An arginine on a loop stands beside a broad patch of leucines and isoleucines, placing a positive charge at the edge of a largely hydrophobic site. The target is a cAMP-binding domain from Desulfovibrionales, of the kind found in CRP and in the regulatory subunits of cAMP-dependent protein kinases. The binder is a 63-residue minibinder with two helices. All structures here are computed, and the binding outcomes are derived from them rather than measured.

Target sequence: MRLTEITLLQDLHRPEMAPVRKLFSSRKFARGALVFEPKAGDQIFIVTSGRARVYLAYRDKEFTMAMLDAGDVYATHTRAYVQALDDLEILIASVSEVRRYLGSMPSFNSAMIHVLGDLLSHAITVIDTLAFKDVRNRLIEFLVYEARRLPRCRECRHCGQCEDGGMVSLGLNTEQMATIIGSSRQTVSSLLNVLAKDGVIQLKGRGVICIPDIAVLEACAAQEN

Starting binder: DEEIKEILEKFQEFLEEMLKKVEEKKKENGDEDINSAIFILLEIQKVVEGFLDFFDSFDDLFS

The binder's first helix lies along the target helix bearing Ile113, Leu116, Leu120 and Ile124. Its second runs from target Tyr58 and Lys61, past the loop arginine, Arg79, to Met112 and Val95. Every swap is in the binder, and each mutant is made from and compared with the best design so far.

Glu32Asp + Glu43Pro + Val47Ile is predicted to be unfavorable for binding. In the starting binder, Glu32 touches target Arg59, Glu43 forms a salt bridge and a backbone hydrogen bond with target Arg79, and Val47 meets target Thr78 and Leu119. The mutant cannot be placed reliably, so its contacts are unknown. Proline removes the charge and tends to disrupt a helix, making it a plausible but unisolated cause. The starting design stays.

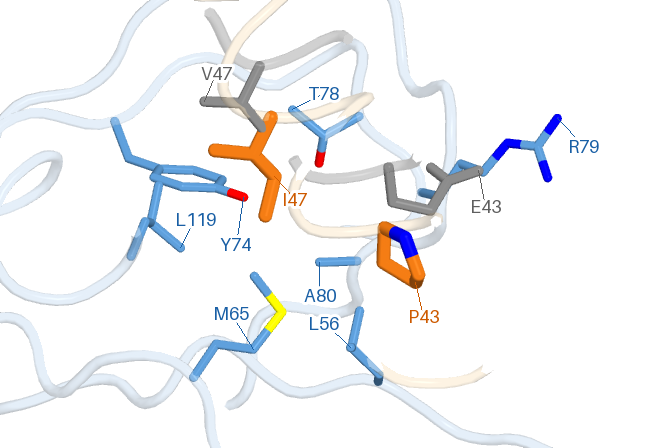
Val47Ile and Glu43Pro near target Leu56, Thr78, Arg79 and Leu119, with old side chains in gray, new ones in orange and target residues in blue. Each close-up shows one of several predicted models, with close polar atoms joined by dashes; the description keeps to bonds found in a majority of the models.

Predicted binding strength for Ile40Val + Val47Ile is higher than for the starting design. Both positions lie on the second helix. Val40 keeps the isoleucine's contacts with target Leu56, Phe63 and Met65 and adds Val126 and Ile127, while Ile47 keeps target Thr78 but leaves Leu119. Elsewhere, binder Phe11 picks up Leu119 and binder Phe51 reaches target Tyr74, although some other contacts lapse. Redistributing the bulk may let the helix settle better, but neither swap can be credited alone. Both are carried forward.

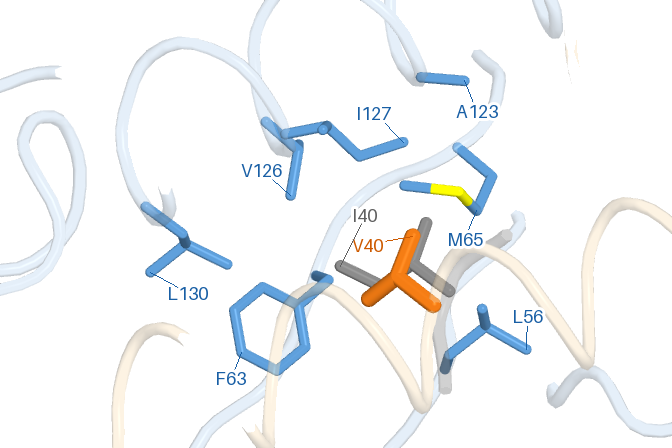
Ile40Val among target Leu56, Phe63, Met65, Val126 and Ile127.

For Met18Glu + Ser57Glu, we would expect weaker binding than for the best design so far. Met18, on the binder's first helix, rests against target Ile127 and Phe132, and glutamate retains only Ile127. On the second helix, Glu57 makes fuller contact with target Arg99 than serine does, but forms no salt bridge. The likely cost is a charge placed on a hydrophobic surface that suits methionine. Neither swap is kept.

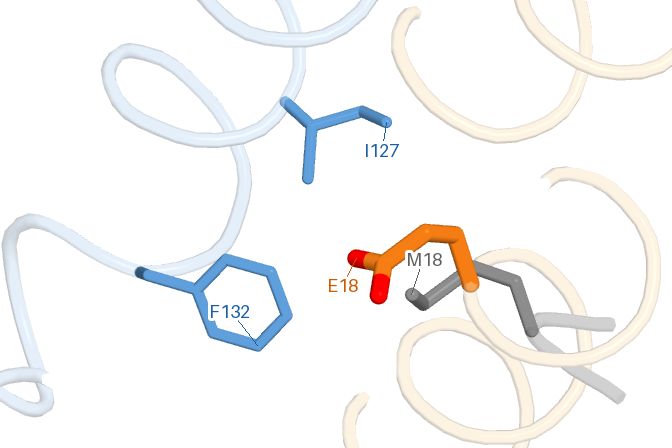
Met18Glu beside target Ile127 and Phe132.

Applied to the best design so far, Ile34Thr + Ser57Tyr is predicted to disfavor binding. Binder Ile34, near the start of the second helix, sits against target Ala131, whereas the smaller, more polar threonine only grazes Leu130. Tyr57 gives up serine's faint contact with target Arg99 and finds no lasting partner. The pair appears to shed hydrophobic contact with nothing in return, and it is dropped.

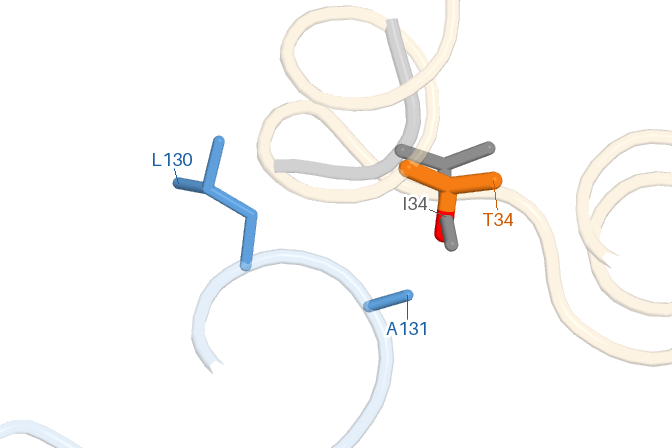
Ile34Thr beside target Leu130 and Ala131.

Given Glu43Arg + Ile47Ala, the model would expect greatly diminished binding. Binder Glu43 lies against target Leu56 and pairs with Arg79, and binder Ile47 covers target Thr78. No dependable complex emerges for the mutant. Arginine would face a like charge and alanine would leave a gap a helical turn away, so either could contribute. Both are discarded.

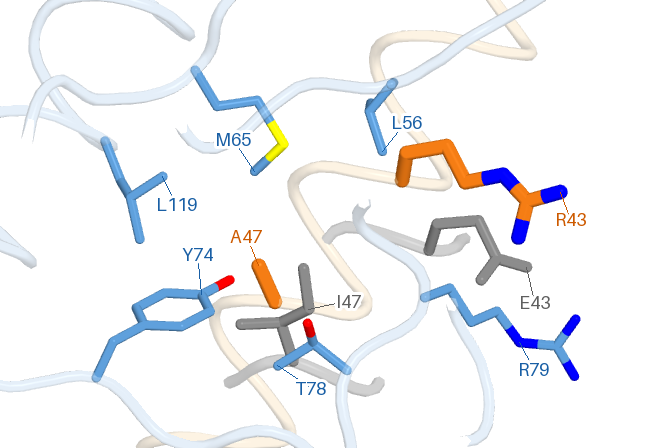
Glu43Arg and Ile47Ala near target Leu56, Thr78 and Arg79.

The computed effect of Phe14Ile is favorable for binding. The phenylalanine, on the first helix, presses against target Leu120 and Ile124, which isoleucine only brushes. New contacts appear elsewhere: binder Met18 with target Ile124, binder Ile44 with target Leu56, and binder Phe51 with target Ala75. Removing the ring may therefore let other side chains seat more closely. Ile14 is carried forward.

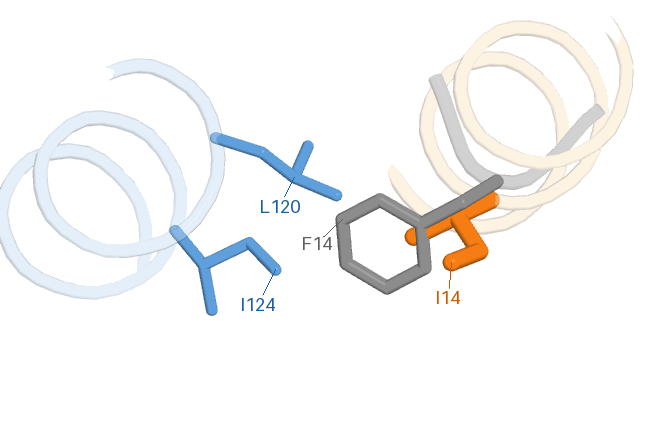
Phe14Ile facing target Leu120 and Ile124.

Predicted binding strength for Phe11Leu + Ser36Lys is far lower than for the best design so far. Binder Phe11 contacts target Leu120, and binder Ser36 fits among target Tyr58, Phe63 and Leu130. The mutant's position on the target is too uncertain to give contacts. Lysine may be too long and too charged for that recess, which is close to target Lys61, and leucine offers less surface than phenylalanine. The effects cannot be separated, and neither swap is kept.

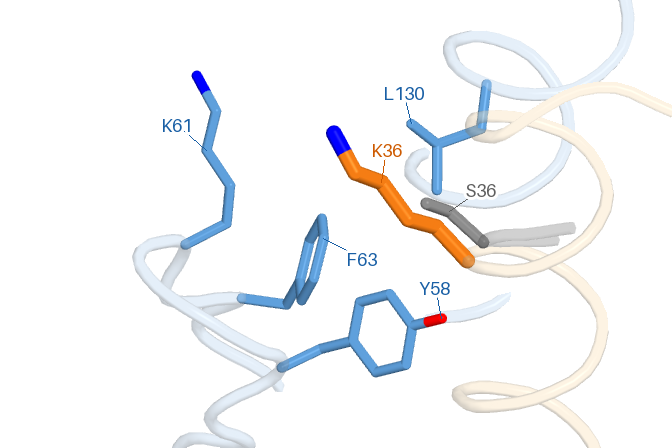
Ser36Lys among target Tyr58, Lys61, Phe63 and Leu130.

For Glu32Asn + Lys46Glu + Phe54Tyr, we would expect much weaker binding. Binder Glu32 has a salt bridge with target Lys61, though it also lies near the like-charged Asp60; asparagine instead hydrogen-bonds to target Arg59. Glu46 removes the apparent repulsion between binder Lys46 and target Arg79, but makes only marginal contact with the arginine. Tyr54 keeps target Val95 and trades His77 for Phe108, while binder Phe51 loses target Thr78. The lost salt bridge or the added hydroxyl in a hydrophobic area could be responsible. All three are dropped.

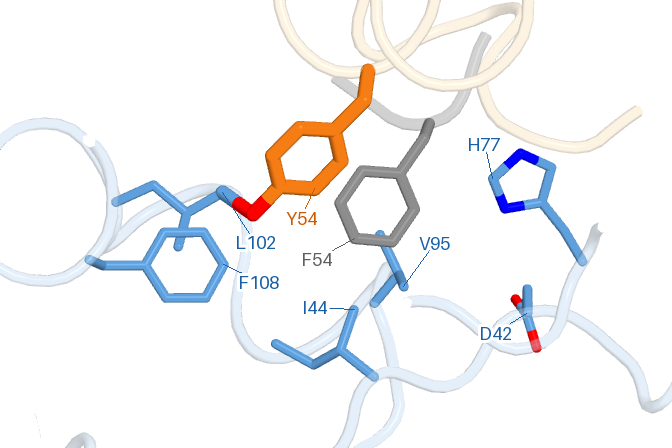
Phe54Tyr near target His77, Val95, Leu102 and Phe108.

Applied to the best design so far, Ser36Ala is predicted to disfavor binding. Alanine keeps the serine's contacts with target Tyr58 and Phe63 but loses Leu130. Further along the helix, binder Ile44 leaves target Leu56 and Ala123, although binder Val40 gains Leu56. Serine makes no identified hydrogen bond to the target, so the cost may come from a shift in packing. Ser36 stays.

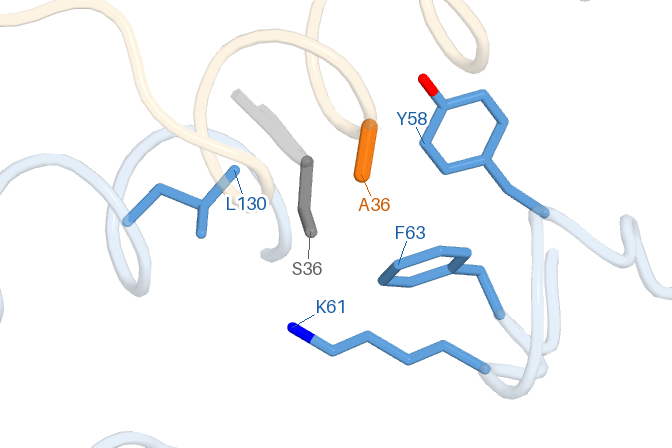
Ser36Ala beside target Tyr58, Phe63 and Leu130.

Given Lys21Trp + Lys25Val, the model would expect sharply diminished binding. Both lysines lie late in the binder's first helix, where Lys25 rests against target Phe132 and Lys21 just reaches it. The mutant has no trustworthy binding mode, so contacts cannot explain the result. Tryptophan might crowd this edge, and valine is both shorter than lysine and a poorer helix former. The lysines are retained.

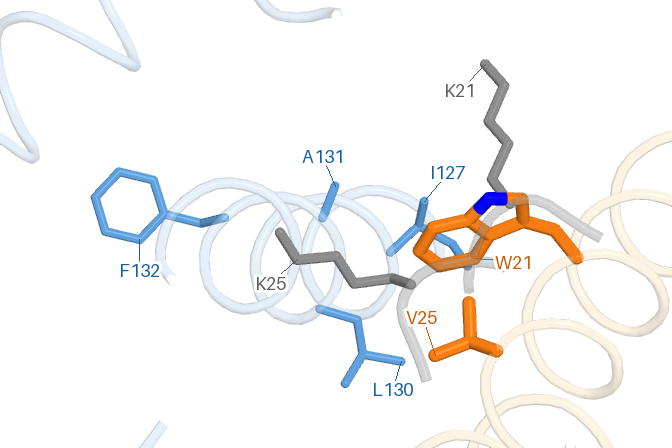
Lys21Trp and Lys25Val near target Ile127, Leu130, Ala131 and Phe132.

The computed effect of Asp33Asn + Ile44Val is favorable for binding. Binder Asp33 forms salt bridges with target Lys61 and Arg138; asparagine replaces them with a hydrogen bond to Lys61 and still touches Leu130. Binder Val44 keeps target Ala123 but gives up the isoleucine's contacts with Leu56 and Met65. These losses do not explain the gain, though a smaller side chain in the middle of the helix may ease the fit. Both swaps are carried forward.

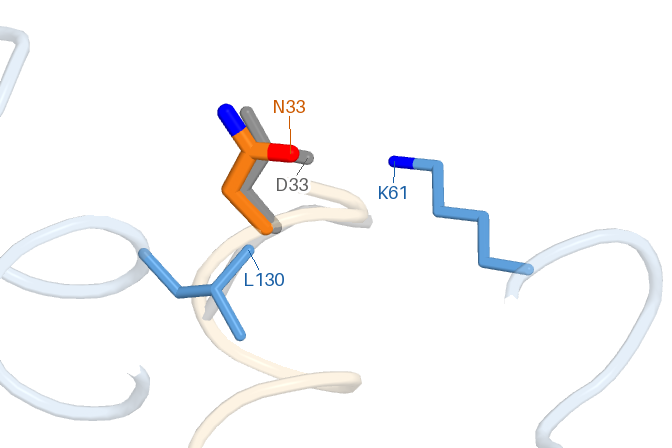
Asp33Asn beside target Lys61 and Leu130, with the old binder laid onto the new pose.

Predicted binding strength for Phe11Trp + Leu61Gln is about level with the best design so far. Binder Phe11 spans target Leu116 and Leu120, whereas tryptophan shifts along that helix to Leu120 and Ile124. Near the binder's C-terminus, Gln61 meets target Arg99 more fully than leucine does. Meanwhile binder Asp1, Glu3 and Leu8 lose their contacts with target Asn109, Ile113 and Leu116, respectively. Gains and losses may cancel, and the mutant is not adopted.

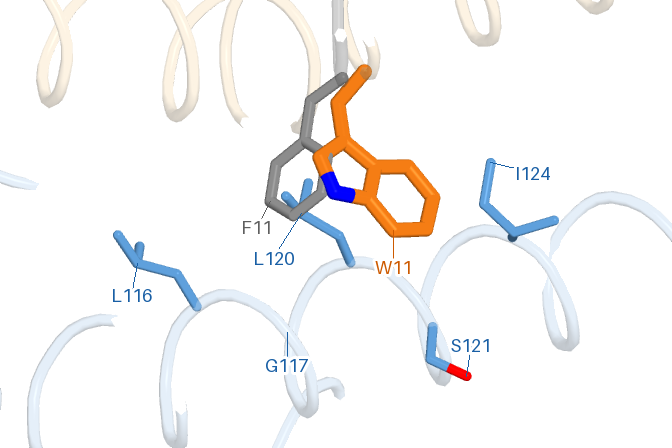
Phe11Trp along target Leu116, Leu120 and Ile124.

For Glu43Ser, we would expect much weaker binding. Serine still touches target Leu56, but the salt bridge to Arg79 is gone, and the binder's N-terminus also loses contacts with target Asn109 and Ile113. This lone swap shows that position 43 matters, most likely through its negative charge. That reading also fits the losses in the mutants carrying proline or arginine here. Glu43 stays.

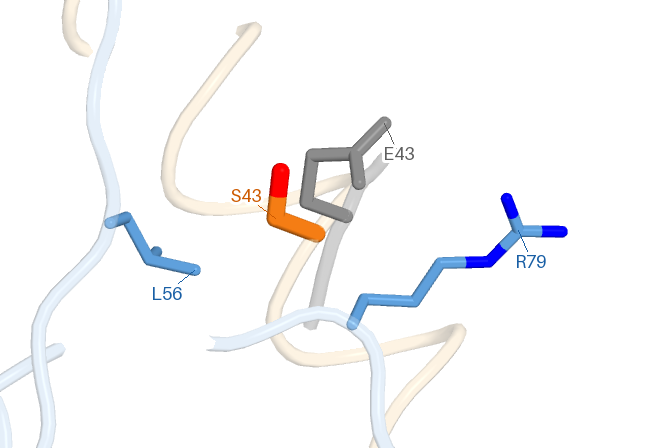
Glu43Ser beside target Leu56 and Arg79.

Applied to the best design so far, Asp1Asn + Ala37Leu is predicted to disfavor binding strongly. Binder Asp1 hydrogen-bonds to target Asn109, which asparagine scarcely reaches. On the second helix, Leu37 adds target Ile127 to alanine's contacts with Leu130 and Ala131. However, binder Glu3 and Ile7 leave target Ile113, and binder Ile4 leaves Asn109. Leucine may act as a wedge, or the lost hydrogen bond may loosen the first helix. Neither swap is kept.

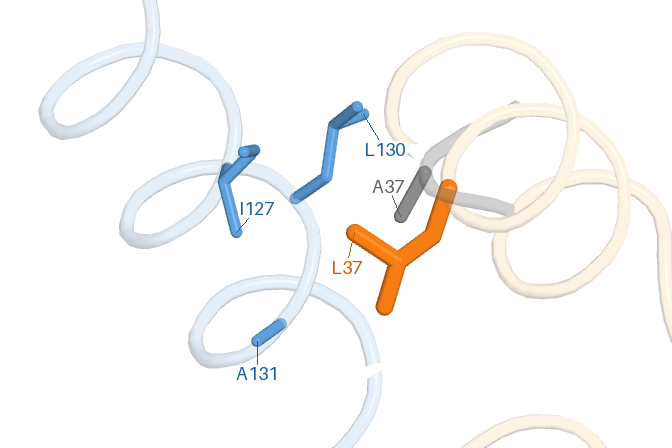
Ala37Leu against target Ile127, Leu130 and Ala131.

Given Asn33Asp + Asn35Asp + Phe62Asn, the model would expect improved binding. The restored binder Asp33 turns the hydrogen bond with target Lys61 into a salt bridge and adds another with Lys133, which binder Asp31 now also engages. Asp35 stays peripheral, skimming target Tyr58 and now Arg59. Asn62 gives up the phenylalanine's contact with target Arg100. Extra negative charge plausibly suits this basic end of the site, but position 33 has now changed in both directions within improved mutants, so its own contribution is unresolved. All three swaps are carried forward.

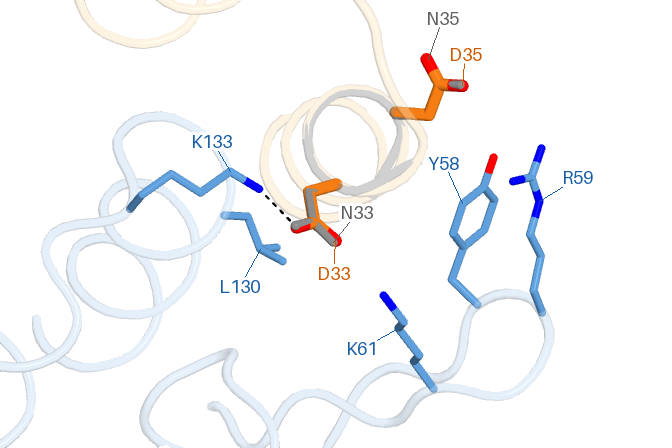
Asn33Asp and Asn35Asp near target Tyr58, Arg59, Lys61 and Lys133.

The computed effect of Ser36Ala in this new background is roughly neutral for binding. Alanine now preserves the serine's contacts with target Tyr58, Phe63 and Leu130. Its earlier cost came with the loss of Leu130, which suggests that the surrounding fit matters more than the hydroxyl. With no clear gain, Ser36 stays.

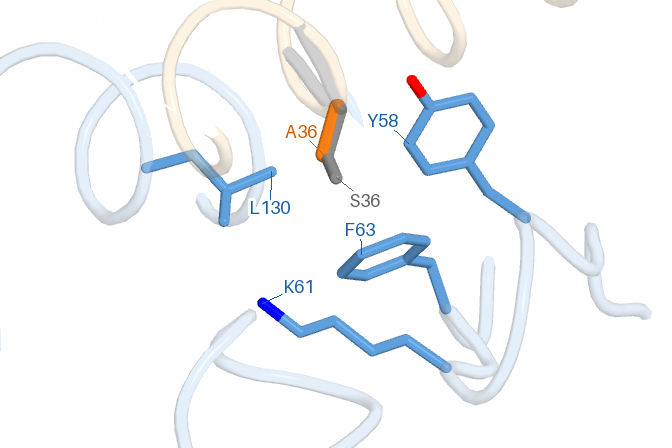
Ser36Ala among target Tyr58, Lys61, Phe63 and Leu130.

The overall best design differs from the start by Phe14Ile + Asn35Asp + Ile40Val + Ile44Val + Val47Ile + Phe62Asn. It is predicted to bind far better than the start, and its interface is modelled with confidence.

Final binder: DEEIKEILEKFQEILEEMLKKVEEKKKENGDEDIDSAIFVLLEVQKIVEGFLDFFDSFDDLNS

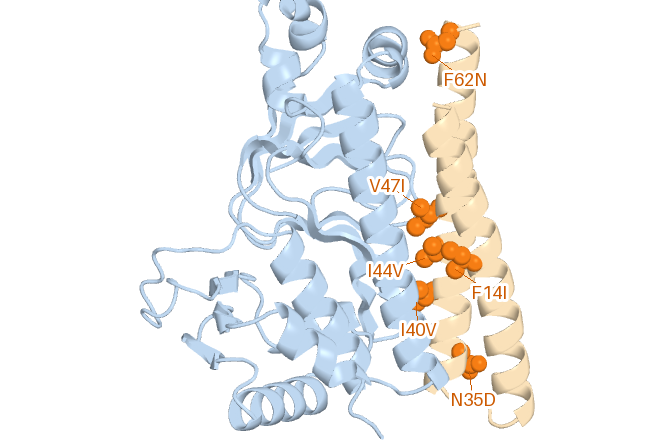
The whole final complex, with the target in pale blue, the binder in pale orange and the side chains that differ from the start as orange spheres.

The predictions favor a hydrophobic face with acidic residues along its edge. The clearest requirement is glutamate at binder position 43, paired with target Arg79. Acidic residues at binder positions 31 to 33 complement target Arg59, Lys61 and Lys133, although asparagine is compatible with position 33. On the binder's first helix, the modelled interface uses an aromatic at 11, isoleucine in preference to phenylalanine at 14, and methionine at 18, along the target stretch from Leu116 to Ile127. On the second, it uses small side chains at 36 and 37, valines at 40 and 44, and isoleucines at 34 and 47, choices mostly tested in combination. Binder Phe51, Phe54, Phe55 and Phe58 cover the region around target Tyr74, Val95, Phe108 and Met112, though only Phe54 was varied. The predictions argue most directly against removing the partner of target Arg79 and, less directly, against charges at binder positions 18 and 36, added bulk at 37, and replacing the lysines at 21 and 25 with hydrophobic residues.